How does a small protein grip a site where exposed strand backbone, greasy side chains and charges lie side by side? Any polar group it buries needs a partner to replace water. That is the problem a cupin domain-containing protein from Flavobacteriaceae poses for our 64-residue minibinder.

Target: MNKNSITDIPIKGLNVTKIFTTDSTETLLISLEKGETFPTHTSPKTTLLVVLEGKIDFHIENKIVTLAKHQCYSFEKNIEHYVTAHKNSRFLIIR

Starting binder: ERFYAVDEDGENLRRISREEYEAAAAEAEAAGEDHETFYRAVRKGGKLRFKRAGSDEPINPFFI

Predicted complex (target, then binder):
Amino acid sequence: MNKNSITDIPIKGLNVTKIFTTDSTETLLISLEKGETFPTHTSPKTTLLVVLEGKIDFHIENKIVTLAKHQCYSFEKNIEHYVTAHKNSRFLIIR
Amino acid sequence: ERFYAVDEDGENLRRISREEYEAAAAEAEAAGEDHETFYRAVRKGGKLRFKRAGSDEPINPFFI
Repeated sequence: MNKNSITDIPIKGLNVTKIFTTDSTETLLISLEKGETFPTHTSPKTTLLVVLEGKIDFHIENKIVTLAKHQCYSFEKNIEHYVTAHKNSRFLIIR
Repeated sequence: ERFYAVDEDGENLRRISREEYEAAAAEAEAAGEDHETFYRAVRKGGKLRFKRAGSDEPINPFFI
């Protein structure tokens, strides 16, 4: 995917899109509708999460990290987490 | 129970309806194709977890 707008992907249910991939890194764009859940999973690499809009709860290691627009959070590979959305949200996963 | 589809390149995952899942699964079965591009999520131990269609084993759709 070369040139695109992140707002071209509507916020409906859950959408996960690989927007940039190299041999060593990838960036995912997540759209998550208000009240939706990104089910429990792990990342294969240490990961940076960046909230572009909205507000989410990041659930990891029996704690909840609430993140709003422009807030960032990093987490280690192979740790289970899931995400819930307080409102229509978009965030990046960089790993 | 929730349903998801992954595109052929493995670059997009999106939530789909049960009706959409059932229609796609029937079409794939009639064509003799696998259902590996479809996932579901079920609640187990208080957490919603991804599973491959037709399997009880947890799966990480973007692990590769």

Every complex here is modelled, and every outcome is computed rather than measured. Each mutant is built from and compared with the reference, the best design so far. Residues belong to the binder unless marked as the target's.

## Mutant 1

E11 pairs backbones with target K18, L48 rests on target T37 and P39, and N60 touches target H41 and T42. What is the effect of E11Y, L48Q and N60Q on binding?

Prediction: Neutral. The starting design remains the reference.

Q48 loses packing against target T37, and Q60 against target T42. All three positions keep their hydrogen bonds, which may explain the tolerance.

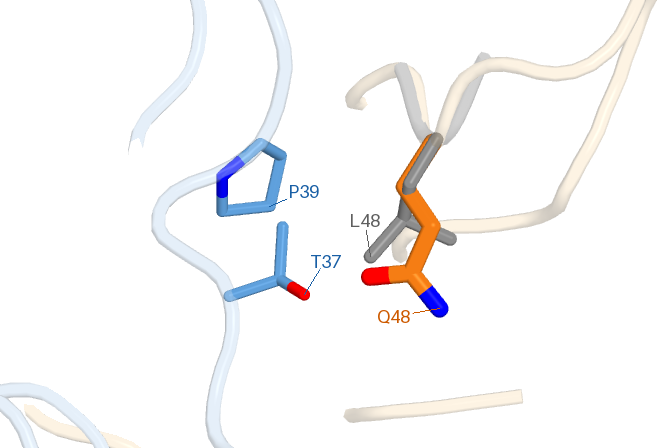
L48Q beside target T37 and P39, with the old side chain gray, the new orange and target residues blue. Throughout, dashed lines are the polar contacts of just the one model drawn; the text follows the consensus of the predictions, so the two can differ.

## Mutant 2

N12 hydrogen-bonds to target N15, V16 and T17, and R15 forms a salt bridge with target E36. K47 touches target Y82, and N60 bonds to target T42. Do N12Q, R15Y, K47V and N60L undermine what the reference does well?

Prediction: Yes, severely.

The model cannot place this binder reliably. Lost polar partners may contribute, but no single mutation can be blamed.

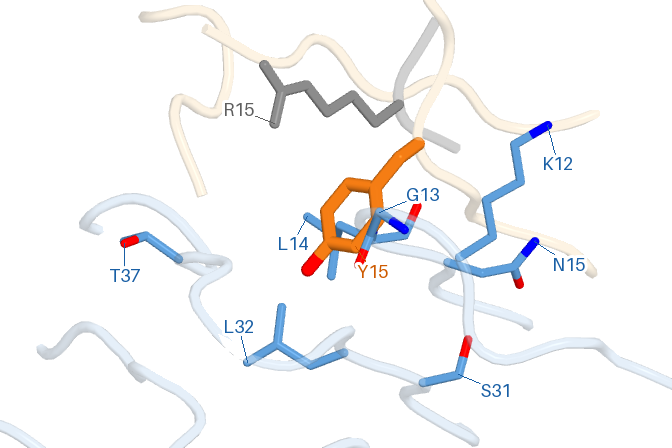
R15Y, overlaid on the reference pose, near target G13, L14 and N15.

## Mutant 3

K47 and L48 lie against target Y82, T37 and P39, while N60 and F63 meet target H41, T42 and P44. Are K47Y, L48D, N60Y and F63M likely to make the binder stickier?

Prediction: No, likely far less sticky.

No dependable arrangement emerges. One possible cost is burying aspartate's charge against target P39.

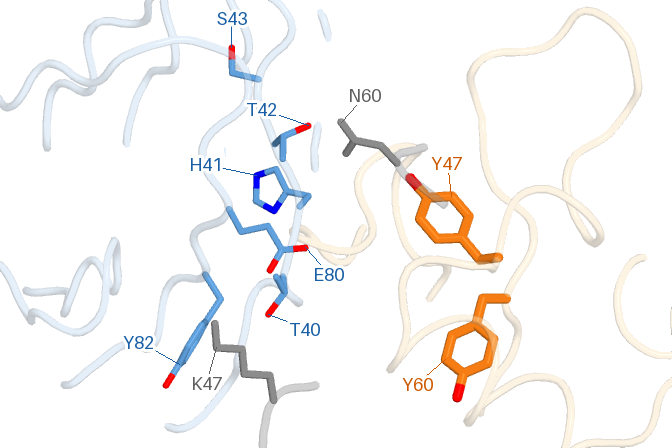
N60Y and K47Y, overlaid on the reference pose, near target H41, T42 and Y82.

## Mutant 4

N12 bonds to the target strand around T17, L48 pairs backbones with target T40, and S55 has no lasting contact. What would you expect from N12Q, L48P and S55A?

Prediction: Stronger binding, probably. This becomes the reference.

Q12 touches target N15 and keeps only the bond to target T17. P48 retains the backbone pairing and adds target Y82 to its packing. Proline's rigid ring plausibly suits that aromatic neighbour, though its contribution is not isolated.

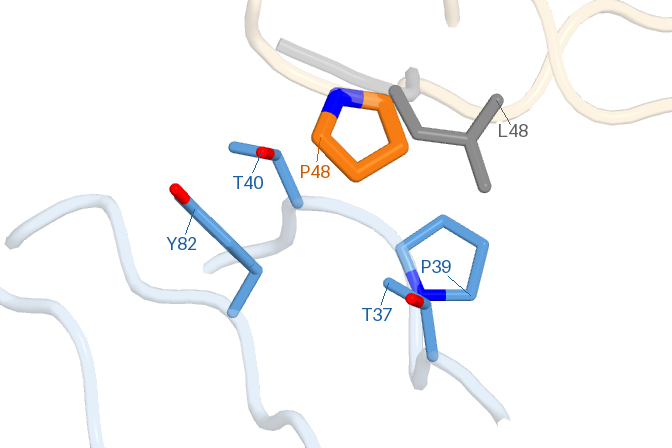
L48P among target T37, P39, T40 and Y82.

## Mutant 5

R14 grazes target L14 and N15, P48 nestles among target T37, P39 and Y82, and F50 covers target F38 and P39. Briefly, how does a mutant with R14T, P48E and F50M fare?

Prediction: It fares far worse.

Its placement is uncertain. Adding charge while removing two rings may spoil a largely nonpolar patch.

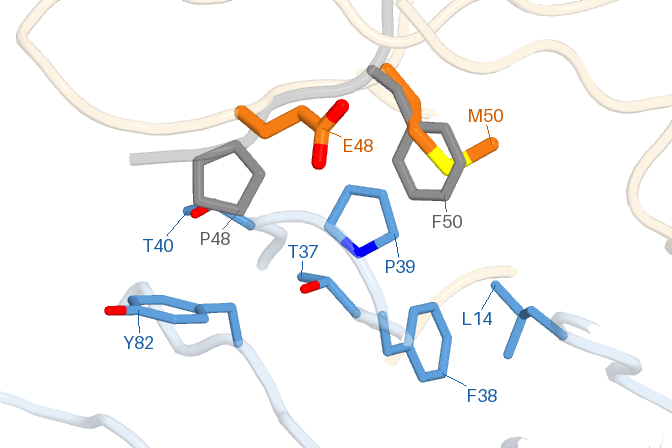
P48E and F50M near target F38, P39 and Y82.

## Mutant 6

E11 pairs with target K18, P48 with target T40, and R49 forms a salt bridge with target E80. F62 now lacks a steady partner. Which way does affinity move with E11K, P48M, R49K and F62W?

Prediction: Sharply downward.

There are no trustworthy contacts to inspect. K11 might repel target K18, or methionine might fit less snugly than proline.

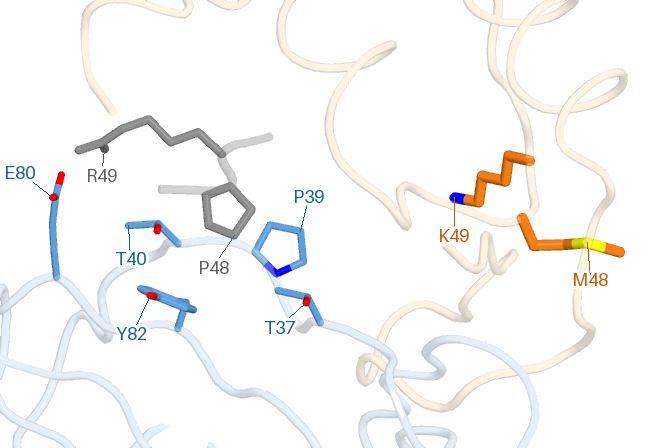
P48M and R49K, overlaid on the reference pose, near target P39, E80 and Y82.

## Mutant 7

L13, on the binder's second strand, presses against target L14 and V16. R49, on the fourth, meets target T40 and E80. What is the effect of L13H and R49F?

Prediction: Strongly negative.

The binder finds no convincing position. Histidine brings polarity to a greasy patch, and phenylalanine's ring cannot hydrogen-bond to target E80; either could matter.

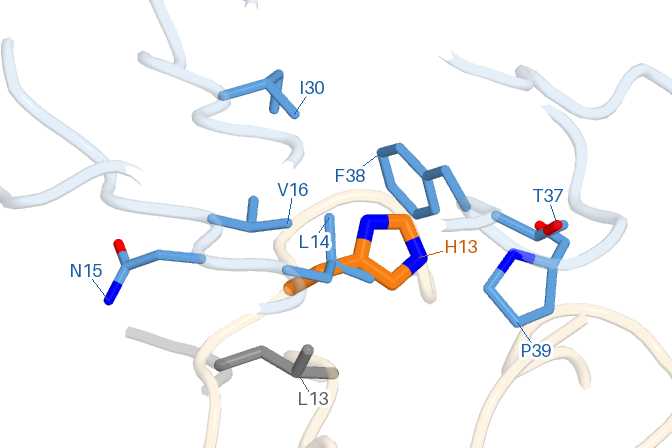
L13H, overlaid on the reference pose, near target L14, V16 and F38.

## Mutant 8

R2 pairs its charge with target E36, and L13 touches target L14 and V16. F62 and F63 have no persistent contacts. Do R2L, L13F, F62Y and F63E undermine the reference?

Prediction: Yes, badly.

The complex is unresolved. A missing salt bridge and crowding at position 13 are both reasonable suspects.

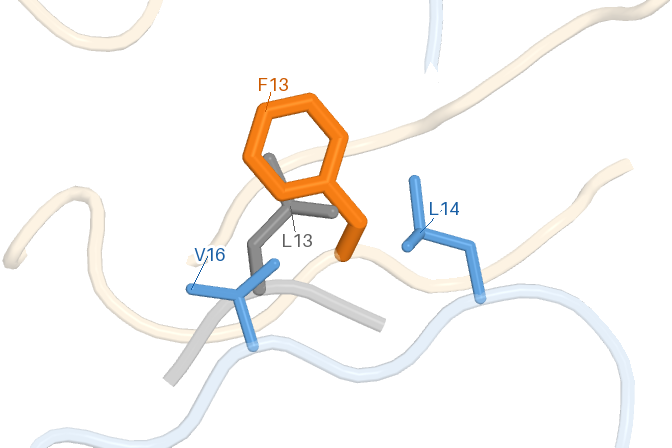
L13F beside target L14 and V16.

## Mutant 9

Q12 bonds to target T17, L13 covers target L14 and V16, R49 reaches target E80, and F63 is unengaged. Are Q12R, L13K, R49E and F63Y likely to make the binder stickier?

Prediction: No, likely less sticky.

The binder shifts. R12 touches target T17 without bonding, K13 keeps only its backbone pairing, and E49 disengages, perhaps repelled by target E80. New contacts, including Y63 against target H41 and T42, apparently cannot compensate.

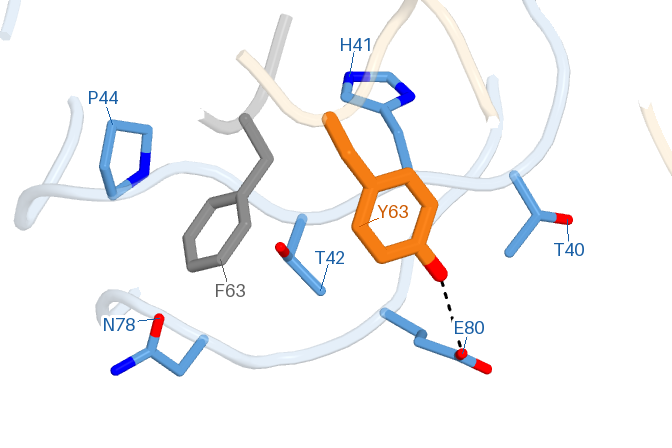
F63Y near target H41, T42 and P44.

## Mutant 10

R15 and R49 form salt bridges with target E36 and E80 respectively, while I64 has no regular partner. What would you expect from R15Q, R49Y and I64L?

Prediction: Probably stronger binding. All three mutations carry forward.

Q15 hydrogen-bonds to target E36 and gains packing and another bond at target L14. Y49 lies on target T40 and bonds to target E80, while L64 brushes target P44 and R95. Neutral donors seem able to satisfy these acids, perhaps because they shed water more cheaply than arginine.

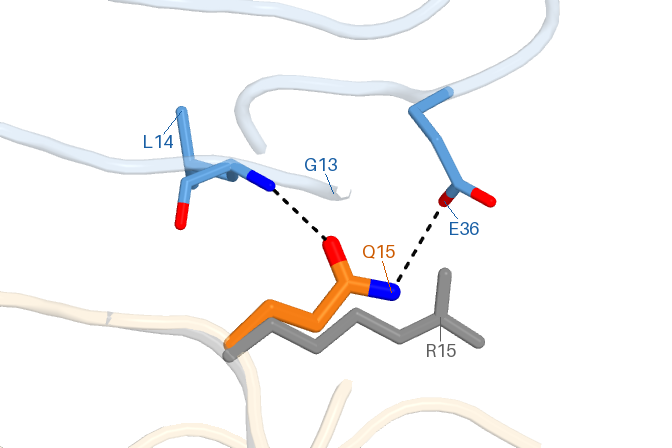
R15Q beside target G13, L14 and E36.

## Mutant 11

Q12 contacts target N15 and T17, P48 target T37, P39 and Y82, and Y49 target T40 and E80. How does a mutant with Q12S, P48V and Y49N compare?

Prediction: It fares much worse.

The binder moves, S12 loses the hydrogen bond to target T17, and neither V48 nor N49 holds the target. Releasing this part of the fourth strand is the likely cost.

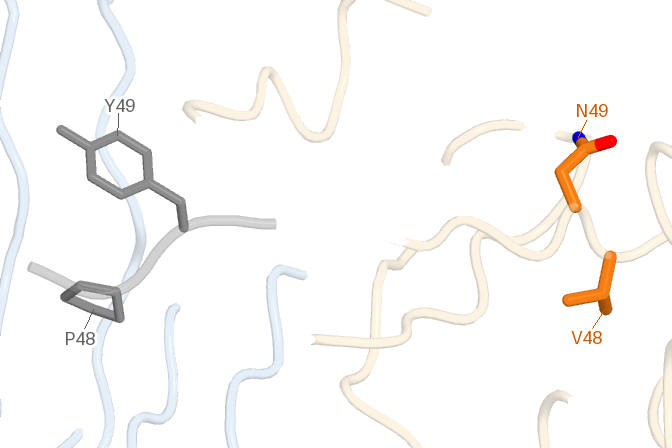
P48V and Y49N, with the old binder overlaid on the new pose and no target residue near enough to draw.

## Mutant 12

In a binder loop, E8 has no stable contact and G10 only skims target K18. Which way does affinity move with E8L and G10R?

Prediction: Upward. This is the new reference.

Neither new residue engages the target steadily. E11 trades its backbone bond with target K18 for a salt bridge, and K47 gains a hydrogen bond to target N62. The benefit looks indirect, and the contacts leave its cause unclear.

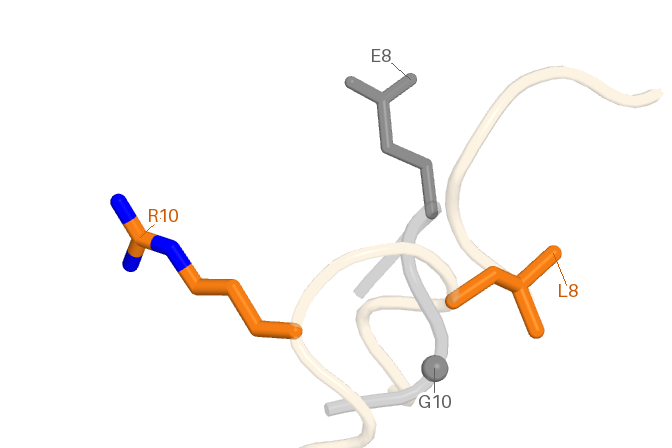
G10R and E8L, with the old binder overlaid on the new pose and no target residue near enough to draw.

## Mutant 13

L13 sits on target L14 and V16, while Q15 engages target G13, L14 and E36. What is the effect of L13W and Q15T?

Prediction: Negative, by a wide margin.

Backbone pairing survives, but both residues stop packing against target L14, and T15 misses target E36. Tryptophan may be too bulky, threonine too short, or both.

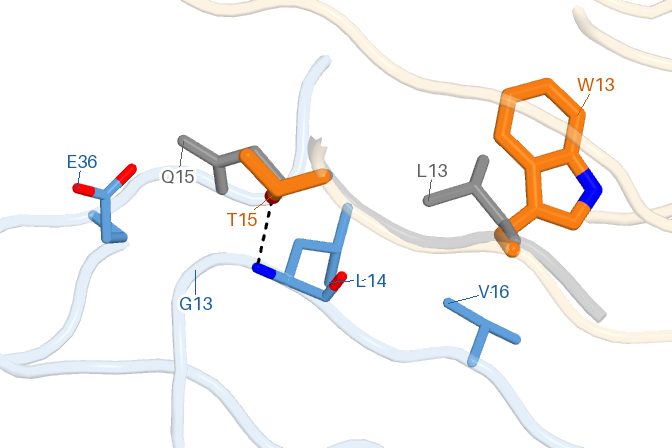
Q15T and L13W near target G13, L14, V16 and E36.

## Mutant 14

A24, in the helix, and R43, on the third strand, make no lasting contacts. N60 meets target H41 and T42, and F63 now contacts target V16 and R95. Do A24G, R43E, N60T and F63I undermine the reference?

Prediction: No, they build on it, and all four are kept.

T60 retains only target H41, and I63 grazes target K18 and R95. L64 takes over the backbone bond to target R95, and R2 gains a bond to target G35. The tail may settle better, but these exchanges do not clearly explain the gain.

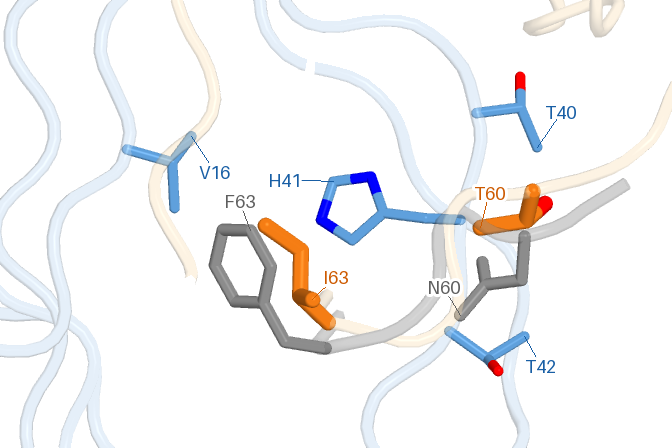
N60T and F63I near target V16, T40, H41 and T42.

## Mutant 15

L13 still touches target L14 and V16, A41 brushes target P39, and K51 is unengaged. Are L13M, A41T and K51Q likely to make the binder stickier?

Prediction: No, likely unchanged. The reference stands.

M13 loses target L14 but keeps its packing and backbone bond with target V16. T41 and Q51 behave like their predecessors. Flexible, nonpolar methionine seems an adequate substitute.

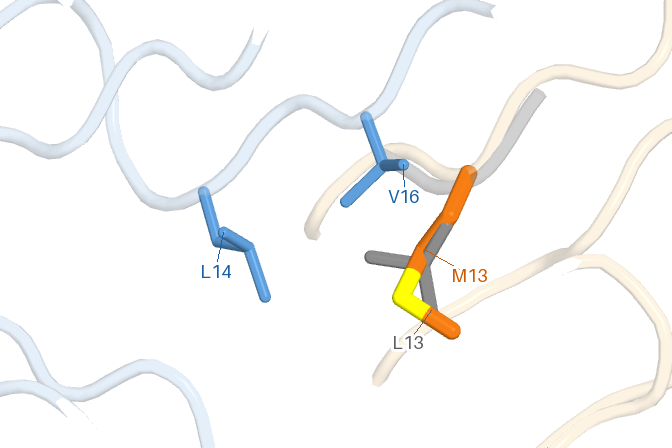
L13M beside target L14 and V16.

## Mutant 16

L13 has the same partners, and H35, in a loop, has no steady ones. What would you expect from L13M with H35T?

Prediction: Roughly unchanged binding. Neither mutation is kept.

M13 again holds only target V16, and T35 adds no contact. Losing target L14 at this position alone therefore seems tolerable.

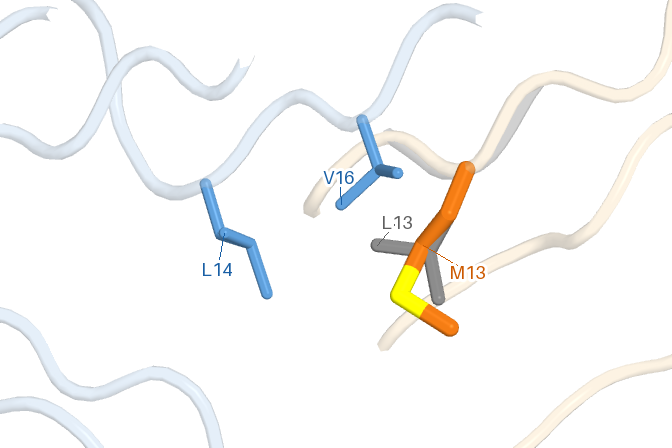
L13M in this mutant, with target L14 and V16.

## What the target wants

The best design is mutant 14, predicted to bind far better than the start, with a confidently modelled interface.

Final binder: ERFYAVDLDREQLRQISREEYEAGAAEAEAAGEDHETFYRAVEKGGKPYFKRAGADEPITPFIL

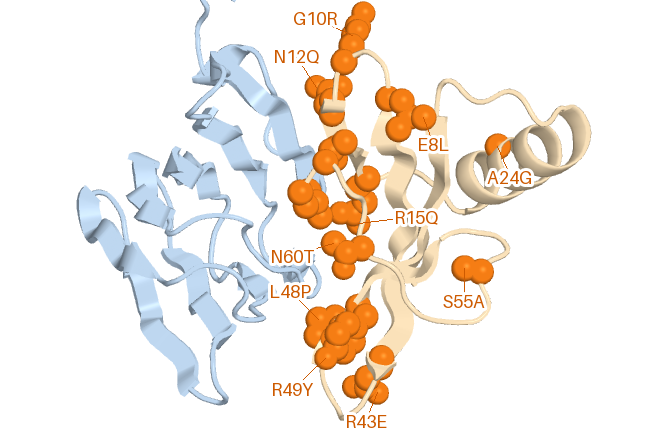
The final complex, with the target pale blue, the binder pale orange and side chains changed from the start as orange spheres.

The predictions favor two strands anchored by backbone hydrogen bonds. On one, they favor leucine or methionine at 13 against target V16, and glutamine at 15 reaching target L14 and E36. On the other, they favor proline at 48 near target P39 and Y82, a hydrogen-bond donor such as tyrosine at 49 for target E80, and the retained F50 over target F38 and P39.

Around this core, R2 and E11 complement the charges of target E36 and K18, Y4 covers target L14 and P39, and L64 tucks against target V16, F38 and H41.

Designs fare worse with charged or aromatic residues at 13, acids at 48 or 49, or shortened side chains at 15 or 49. Those mutations always come with others, so each warning remains an inference.